# Designing a minibinder for a Fimbriiglobus ruber HEAT repeat protein

The target is a HEAT repeat protein from Fimbriiglobus ruber, possibly just one domain of it.

Target sequence: MLVLSAATASVQAAPPGADETVVRRLVEALKDPDLEVRQNIGLALAKIGPAAVELLTEALKDAIPERRAGAAYALSLLGPTARPALPALLDALGDKEVDVRRQVSYAISRVISSGPQPRVPAVKSDPPVVQRTPLVPAIPAAPVPPAGEKK

Starting binder, a 63-residue minibinder: SKEEAQQKGVKILKEMVKGFLKGGDKEFFKEQKAELEEVAKEMSPEDAKLFLDLADYLEKKAQ

The predicted pose of the binder on its target:
């Protein structure tokens, strides 16, 4: 039904908001303090695929700092598949908000963690060296729970 | 100013990431990291840590 989208000529006029709304809601849900919830959200973003990366890249320039930081965190969960966002992540290192710069720095390390230029791995015959945890602390950069909990 | 130092640090890190993706040699990273260390003296402690940790990661992974 969607394959050739009879509205290809109207893609610009058609609301891309269905995917954008879903991605934005997923990013907002990343404020959840439960790591499993955040990981499942990352999987959902990965299933959306390159469209999610494009939308998250645009969100790195959002006027709302919380959205910029959330976008960076979401890109970090996507890891190397978010490599196309790397130029925007590098620009965002100059963000005026320290929380955004922190999330962006972490996301860069996750996006490049596979080393120079991702390629078809010749062979993954080396057992994956899972001890290769990133030097950047993985989780501490996750968005904090809302501070608005009851006193 | 801290904003000027931050902007210089961003430029240095962009060059380091580009060199990392091309497989740049250790001397390139050593020089860029040294320049970043000088700029980081004018950054906030948080930014200095963020930028230098990323630079250190790039240098170590560029083996």
């Amino acid at each position: 039904m969607l394959v050739l989208s009879a509205a290809t000529a109207s893609v610009q006029a058609a609301p891309p908001g269905a995917d954008e709304t879903v991605v934005r809601r997923l990013v907002e849900a990343l404020k959840d303090p439960d790591l499993e919830v955040r990981q499942n959200i990352g999987l959902a973003l990965a299933k959306i695929g390159p469209a999610a990366v494009e939308l998250l890249t645009e969100a790195l320039k959002d006027a709302i700092p919380e959205r910029r930081a959330g976008a960076a965190y979401a890109l970090s969960l996507l890891g190397p598949t978010a490599r196309p966002a790397l130029p925007a992540l590098l620009d965002a290192l100059g963000d005026k908000e320290v929380d955004v710069r922190r999330q962006v720095s972490y996301a860069i390390s996750r996006v490049i963690s596979s080393g120079p230029q991702p390629r078809v791995p010749a062979v993954k015959s080396d057992p994956p060296v899972v001890q290769r945890t990133p030097l950047v602390p993985a989780i501490p950069a996750a968005p904090v729970p809302p501070a608005g909990e009851k006193k | 100013s801290k904003e000027e130092a931050q902007q210089k640090g961003v430029k240095i890190l962009k060059e380091m990431v580009k060199g990392f993706l091309k497989g740049g040699d250790k001397e390139f990273f050593k020089e860029q990291k040294a320049e970043l260390e000088e700029v980081a003296k004018e950054m906030s402690p948080e930014d200095a840590k963020l930028f230098l940790d990323l630079a250190d990661y790039l240098e170590k992974k560029a083996q």

The site is a largely helical surface where the target's hydrophobic Leu86, Leu90, Leu93, Ile108 and Ile112 lie alongside charged Asp91, Arg101 and Arg102. Binder helices 1 and 3 face it.

All structures and binding effects here are inferred by computation, not observed. Each trial mutates the reference, meaning the best binder so far.

## K14L/E46L

What happens when leucines replace two charged residues?

Prediction: Affinity is lower, and no reliable binding arrangement emerges. In the reference, Lys14 lies against the target's Leu90 and forms a salt bridge with Asp91, while Glu46 meets target Val98. Leucine cannot form that bridge, though either mutation could be responsible.

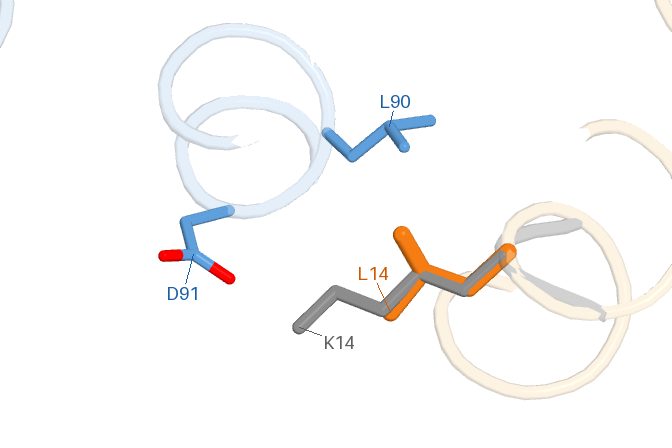
K14L overlaid on the earlier pose near Leu90 and Asp91, with the old side chain gray, the new one orange and target residues blue. Each close-up shows one of several predicted models, with close polar atoms joined by dashes; only those that persist from model to model count as bonds in the text.

## Q6H/V10Y/F20V

How does the binder respond to these helix 1 mutations?

Prediction: It binds with lower affinity, in an uncertain position. Gln6 originally contacts the target's Gly94 and Arg101, Val10 its Leu93, and Phe20 grazes its Ile112. Tyrosine may crowd the space valine fills, but that effect is not isolated.

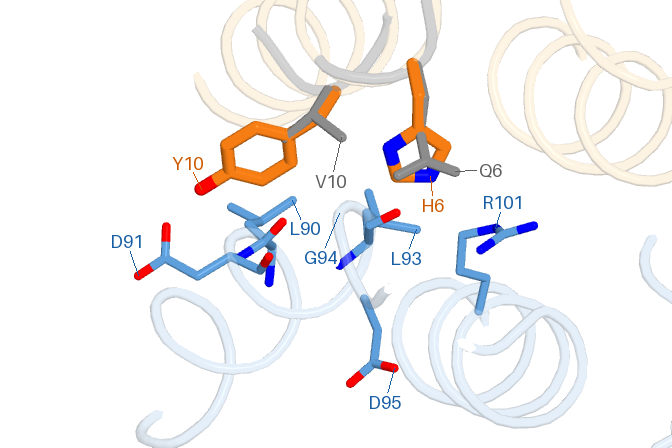
V10Y and Q6H overlaid on the earlier pose near Leu93, Gly94 and Arg101.

## L50F

What does an aromatic ring do at position 50?

Prediction: Affinity falls, and the complex cannot be modelled reliably. Leu50, on helix 3, rests against the target's Arg101 and Arg102 and makes a backbone hydrogen bond with Ser105. A broad, rigid ring probably fits poorly against those arginine stems.

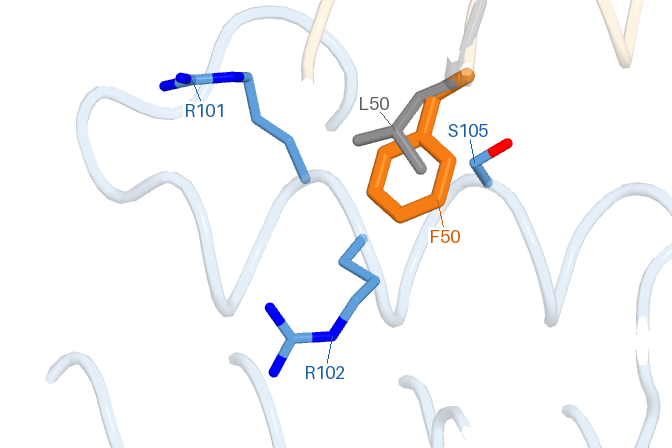
L50F overlaid on the earlier pose near Arg101, Arg102 and Ser105.

## G19E/K49E

What follows from adding glutamates to helices 1 and 3?

Prediction: Affinity is higher, and this design becomes the reference. Neither position steadily touches the target, before or after. Elsewhere, binder Leu21 gains contact with target Arg83, and binder Tyr57 hydrogen-bonds to the backbone of target Ser109. The benefit seems indirect: replacing glycine may steady helix 1, and negative charge may suit this arginine-rich site.

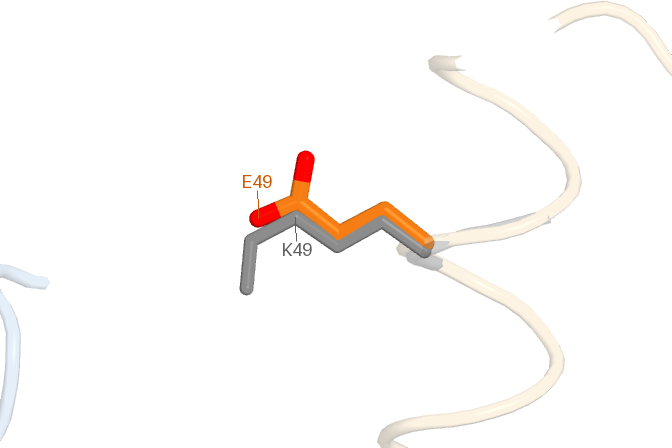
K49E with the old binder overlaid on the new pose, and no target residue near enough to draw.

## E46D/L58F

How do a shorter acid and a larger hydrophobe fare on helix 3?

Prediction: Affinity is much lower, with no dependable pose. In the reference, Glu46 only brushes the target's Val98 and Arg102, whereas Leu58 sits against its Ile112. Phenylalanine could crowd that contact, although the aspartate may also contribute.

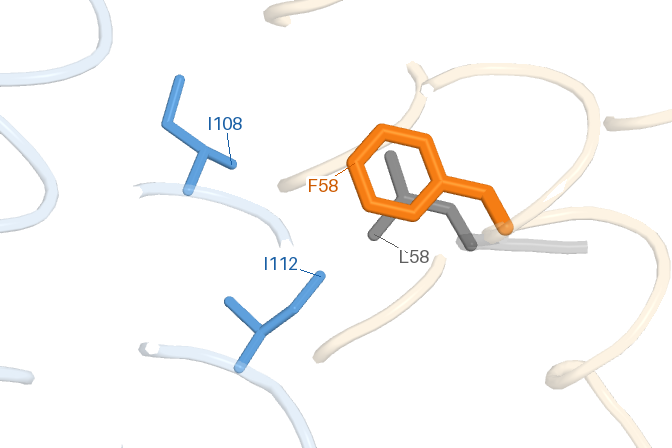
L58F near Ile108 and Ile112.

## F20W/D47E

What if two side chains grow but keep their chemical character?

Prediction: Affinity drops sharply, and the binder's placement becomes unclear. Phe20 normally leans on the target's Ile112, and Asp47 forms a salt bridge with its Arg101. Glutamate keeps the charge but changes the reach, while tryptophan needs more room; either could upset the fit.

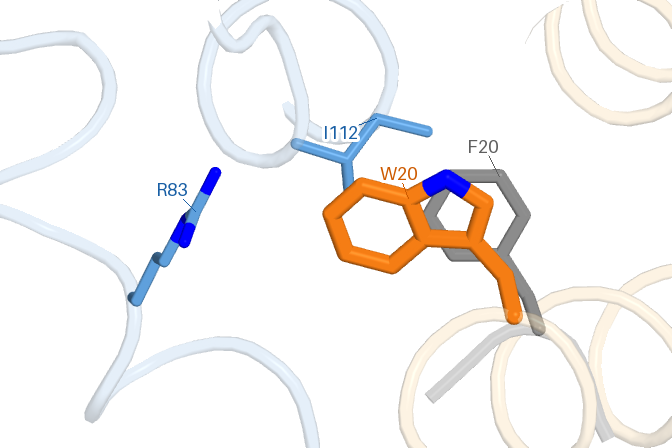
F20W near Arg83 and Ile112.

## F20L/L21R/L54M

What comes of altering these hydrophobic positions together?

Prediction: The result is lower affinity and an unresolved pose. In the reference, Phe20 contacts the target's Ile112, Leu21 its Arg83, and Leu54 its Ile108 and Ser109. Arginine at 21 might repel Arg83, but the other mutations also reshape the contact surface.

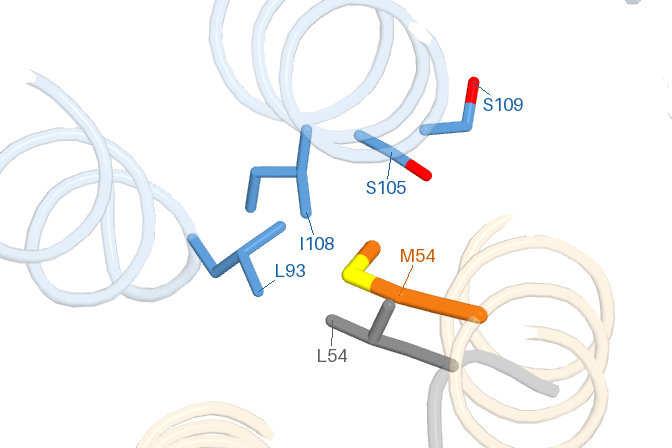
L54M near Ser105, Ile108 and Ser109.

## F20M

How does methionine alone compare with Phe20?

Prediction: Affinity is lower, without a trustworthy model of the complex. Methionine is hydrophobic but flexible, so phenylalanine's particular size and shape probably matter, either against the target's Ile112 or within the binder.

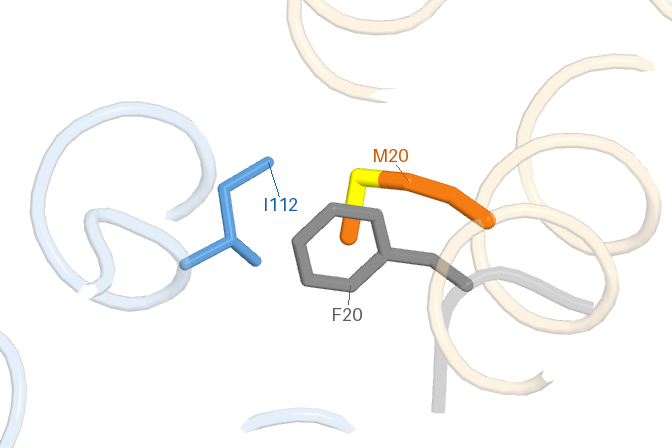
F20M near Ile112.

## K14Q/L21K/F29W

What happens when a lysine moves along helix 1 and helix 2 gains a tryptophan?

Prediction: Affinity is far lower, and no clear pose is found. Gln14 cannot keep Lys14's salt bridge to the target's Asp91, and Lys21 puts positive charge where leucine met target Arg83. Both are plausible costs. Phe29 has no persistent target contact, though replacing it could affect the fold.

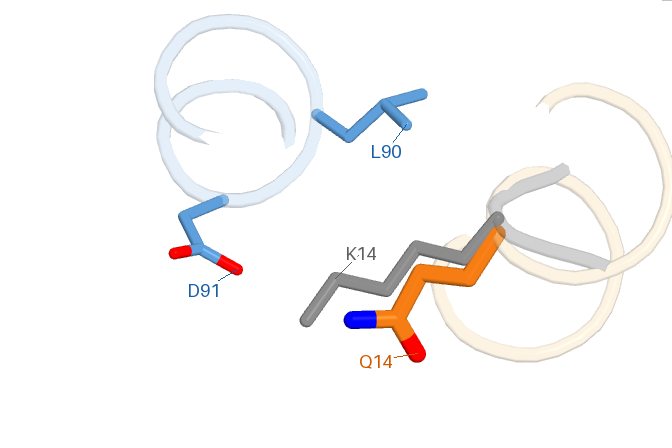
K14Q overlaid on the earlier pose near Leu90 and Asp91.

## V17R/E46Y/F51Y

What do an arginine and two tyrosines bring?

Prediction: They bring much lower affinity and an uncertain arrangement. In the reference, Val17 nestles against the target's Leu86 and Leu90, Phe51 meets its Leu93, and Glu46 skims its Val98 and Arg102. Burying a charge or hydroxyl among those leucines is probably costly.

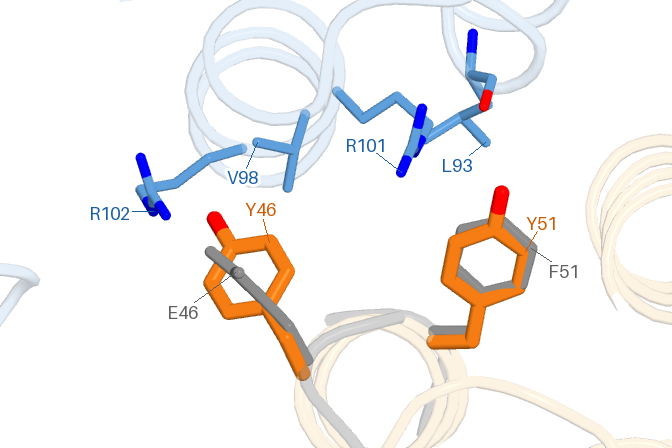
E46Y and F51Y overlaid on the earlier pose near Leu93, Val98 and Arg102.

## L13V/V17W

What is the effect of redistributing hydrophobic bulk along helix 1?

Prediction: Affinity falls steeply, leaving the pose undetermined. Valine may not reach the target's Leu93 as Leu13 does, and tryptophan may overfill Val17's place beside target Leu86 and Leu90.

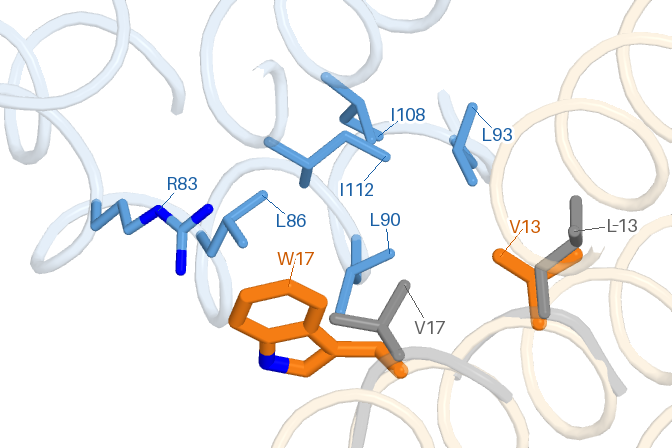
V17W and L13V near Leu86, Leu90 and Leu93.

## V17S/F51L/L58M

How does the binder fare with serine, leucine and methionine here?

Prediction: Affinity is much lower, and no convincing complex forms. The original Val17, Phe51 and Leu58 cover the target's Leu86, Leu90, Leu93 and Ile112. Smaller side chains at 17 and 51 may leave gaps, though individual effects cannot be separated.

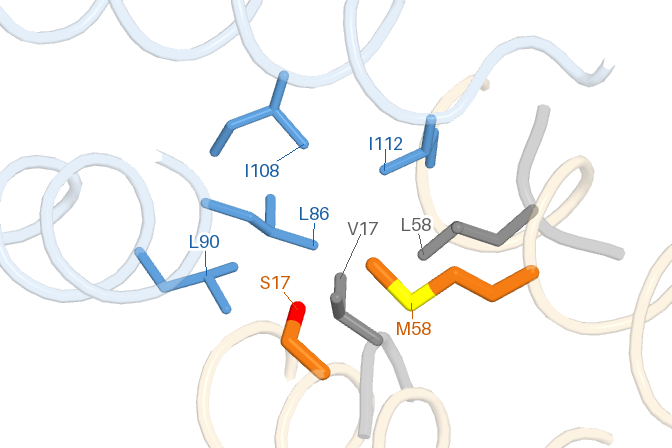
V17S and L58M near Leu86, Leu90 and Ile112.

## L50I

What changes when Leu50 becomes its isomer?

Prediction: Affinity is much higher, and L50I joins the reference. Like leucine, Ile50 contacts the target's Arg101 and Arg102 and makes the backbone hydrogen bond with Ser105. The unchanged partners do not explain the gain; branching nearer the backbone may give a snugger fit at the same size.

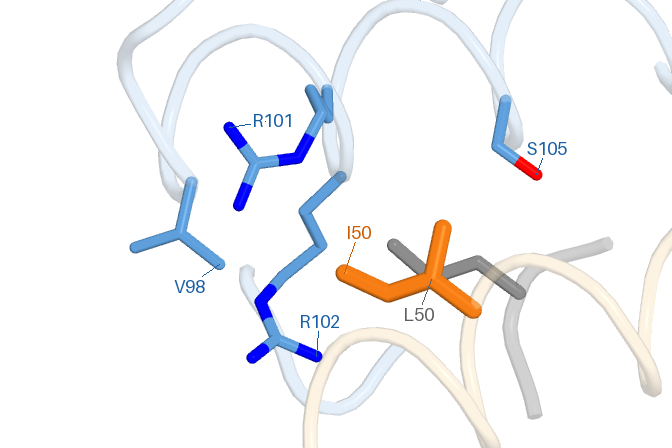
L50I near Arg101, Arg102 and Ser105.

## L54G

What does removing the side chain at 54 do?

Prediction: It lowers affinity. Leu54 lies against the target's Ile108 and Ser109, whereas glycine scarcely reaches target Ser105. Binder Ile50 also loses its hydrogen bond with Ser105. Glycine probably leaves a cavity and loosens helix 3.

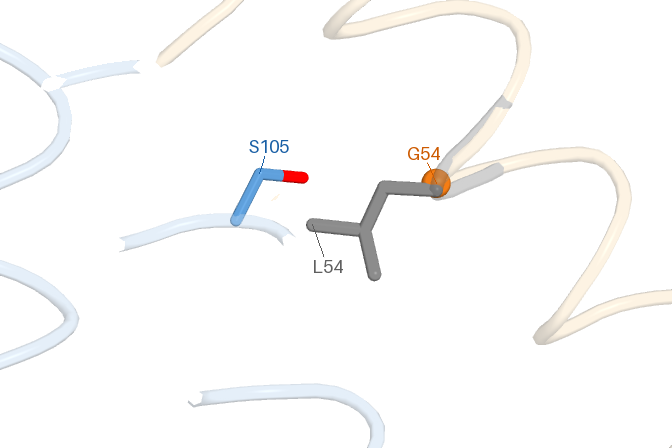
L54G near Ser105, with the old binder overlaid on the new pose.

## F20Y/L21W/E49D

What results from larger side chains at 20 and 21 and a shorter acid at 49?

Prediction: Affinity is lower. Tyr20 only grazes the target's Ile112, which Phe20 contacts more fully. Leu21 meets target Leu86 in the current reference, and Trp21 reaches both Leu86 and Arg83. Position 49 still has no steady partner. The extra contact at 21 may not offset poorer packing at 20.

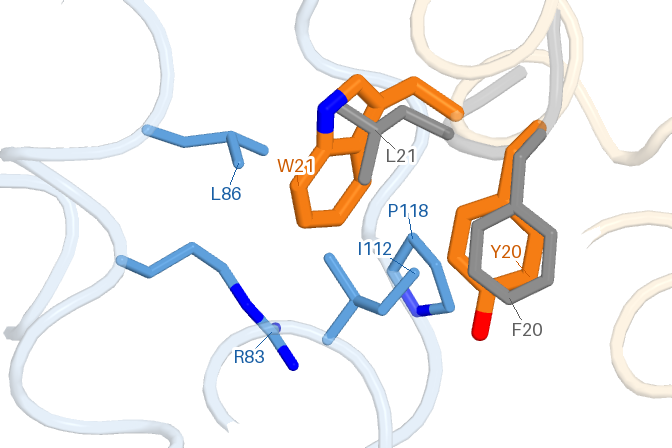
L21W and F20Y near Arg83, Leu86 and Ile112, with the old binder overlaid on the new pose.

## Q6R/L13I/Y57F

How do an arginine and two conservative swaps combine?

Prediction: Affinity is higher, and all three mutations enter the reference. Arg6 contacts the target's Gly94 and Arg101, trading Gln6's hydrogen bond to Arg101 for a nearby like charge. Ile13 keeps the contact with target Leu93. Phe57 still touches target Ser109 but loses tyrosine's hydrogen bond to it and its contact with Ile112. Binder Leu21 and Leu54 also part from target Leu86 and Ser109, respectively. These contacts do not explain the gain, and no single mutation can be credited.

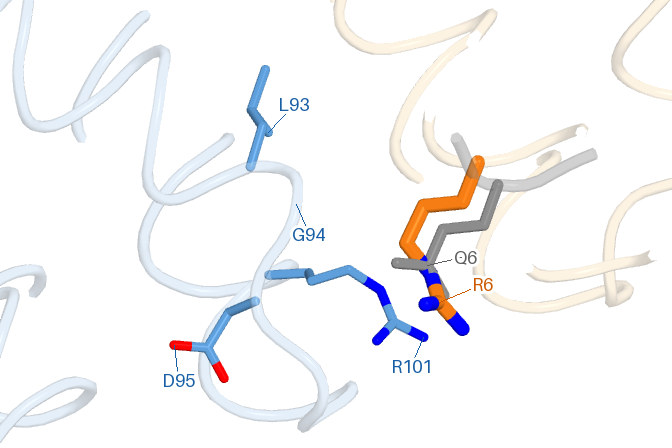
Q6R near Gly94 and Arg101.

## I50V/L54I

What do valine and isoleucine do on neighboring turns of helix 3?

Prediction: Affinity is far lower. Val50 still meets the target's Arg101 and Arg102, but with less bulk. Position 54 keeps target Ser105 while exchanging Ile108 for Leu93. Underfilling at 50, altered shape at 54, or both may be responsible.

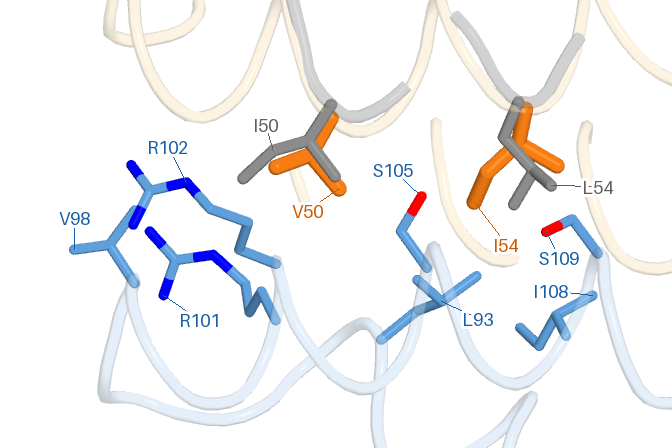
I50V and L54I near Leu93, Arg101, Arg102 and Ile108.

## What the target wants from a binder

The best design carries Q6R/L13I/G19E/K49E/L50I/Y57F. Its predicted affinity is much higher than the starting binder's, and its interface is modelled with confidence.

Final sequence: SKEEARQKGVKIIKEMVKEFLKGGDKEFFKEQKAELEEVAKEMSPEDAEIFLDLADFLEKKAQ

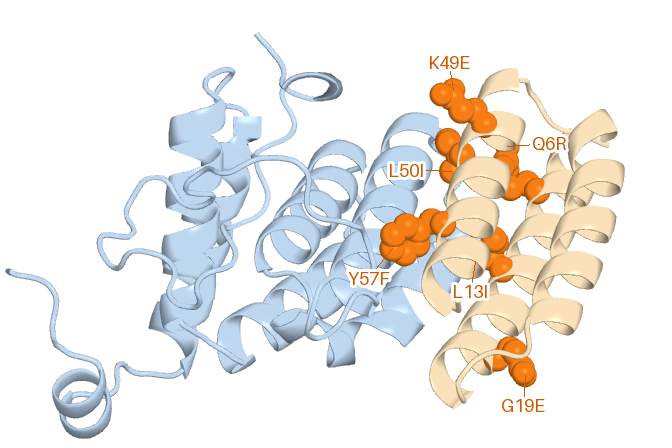
The final complex, with the target pale blue, the binder pale orange and side chains that differ from the start as orange spheres.

The predictions favor a closely fitted hydrophobic face. Binder Val10, Ile13 and Phe51 cover target Leu93, and Val17 meets Leu86 and Leu90. Binder Val17, Phe20, Leu21 and Leu58 gather around target Ile112.

Single mutations give the clearest preferences: isoleucine at 50 against the target's Arg101 and Arg102, phenylalanine over methionine at 20, and leucine over glycine at 54, beside target Ser105 and Ile108.

Salt bridges from binder Lys14 to target Asp91 and binder Asp47 to target Arg101 look worth keeping, though neither is tested alone. Glutamates at 19 and 49 are favored as a pair, and Arg6, Ile13 and Phe57 as a group.

The predictions disfavor a ring at 50 and, on evidence from combined mutations, bulky or polar residues at 17 and positive charge at 21. Side-chain shape appears to matter as much as hydrophobicity.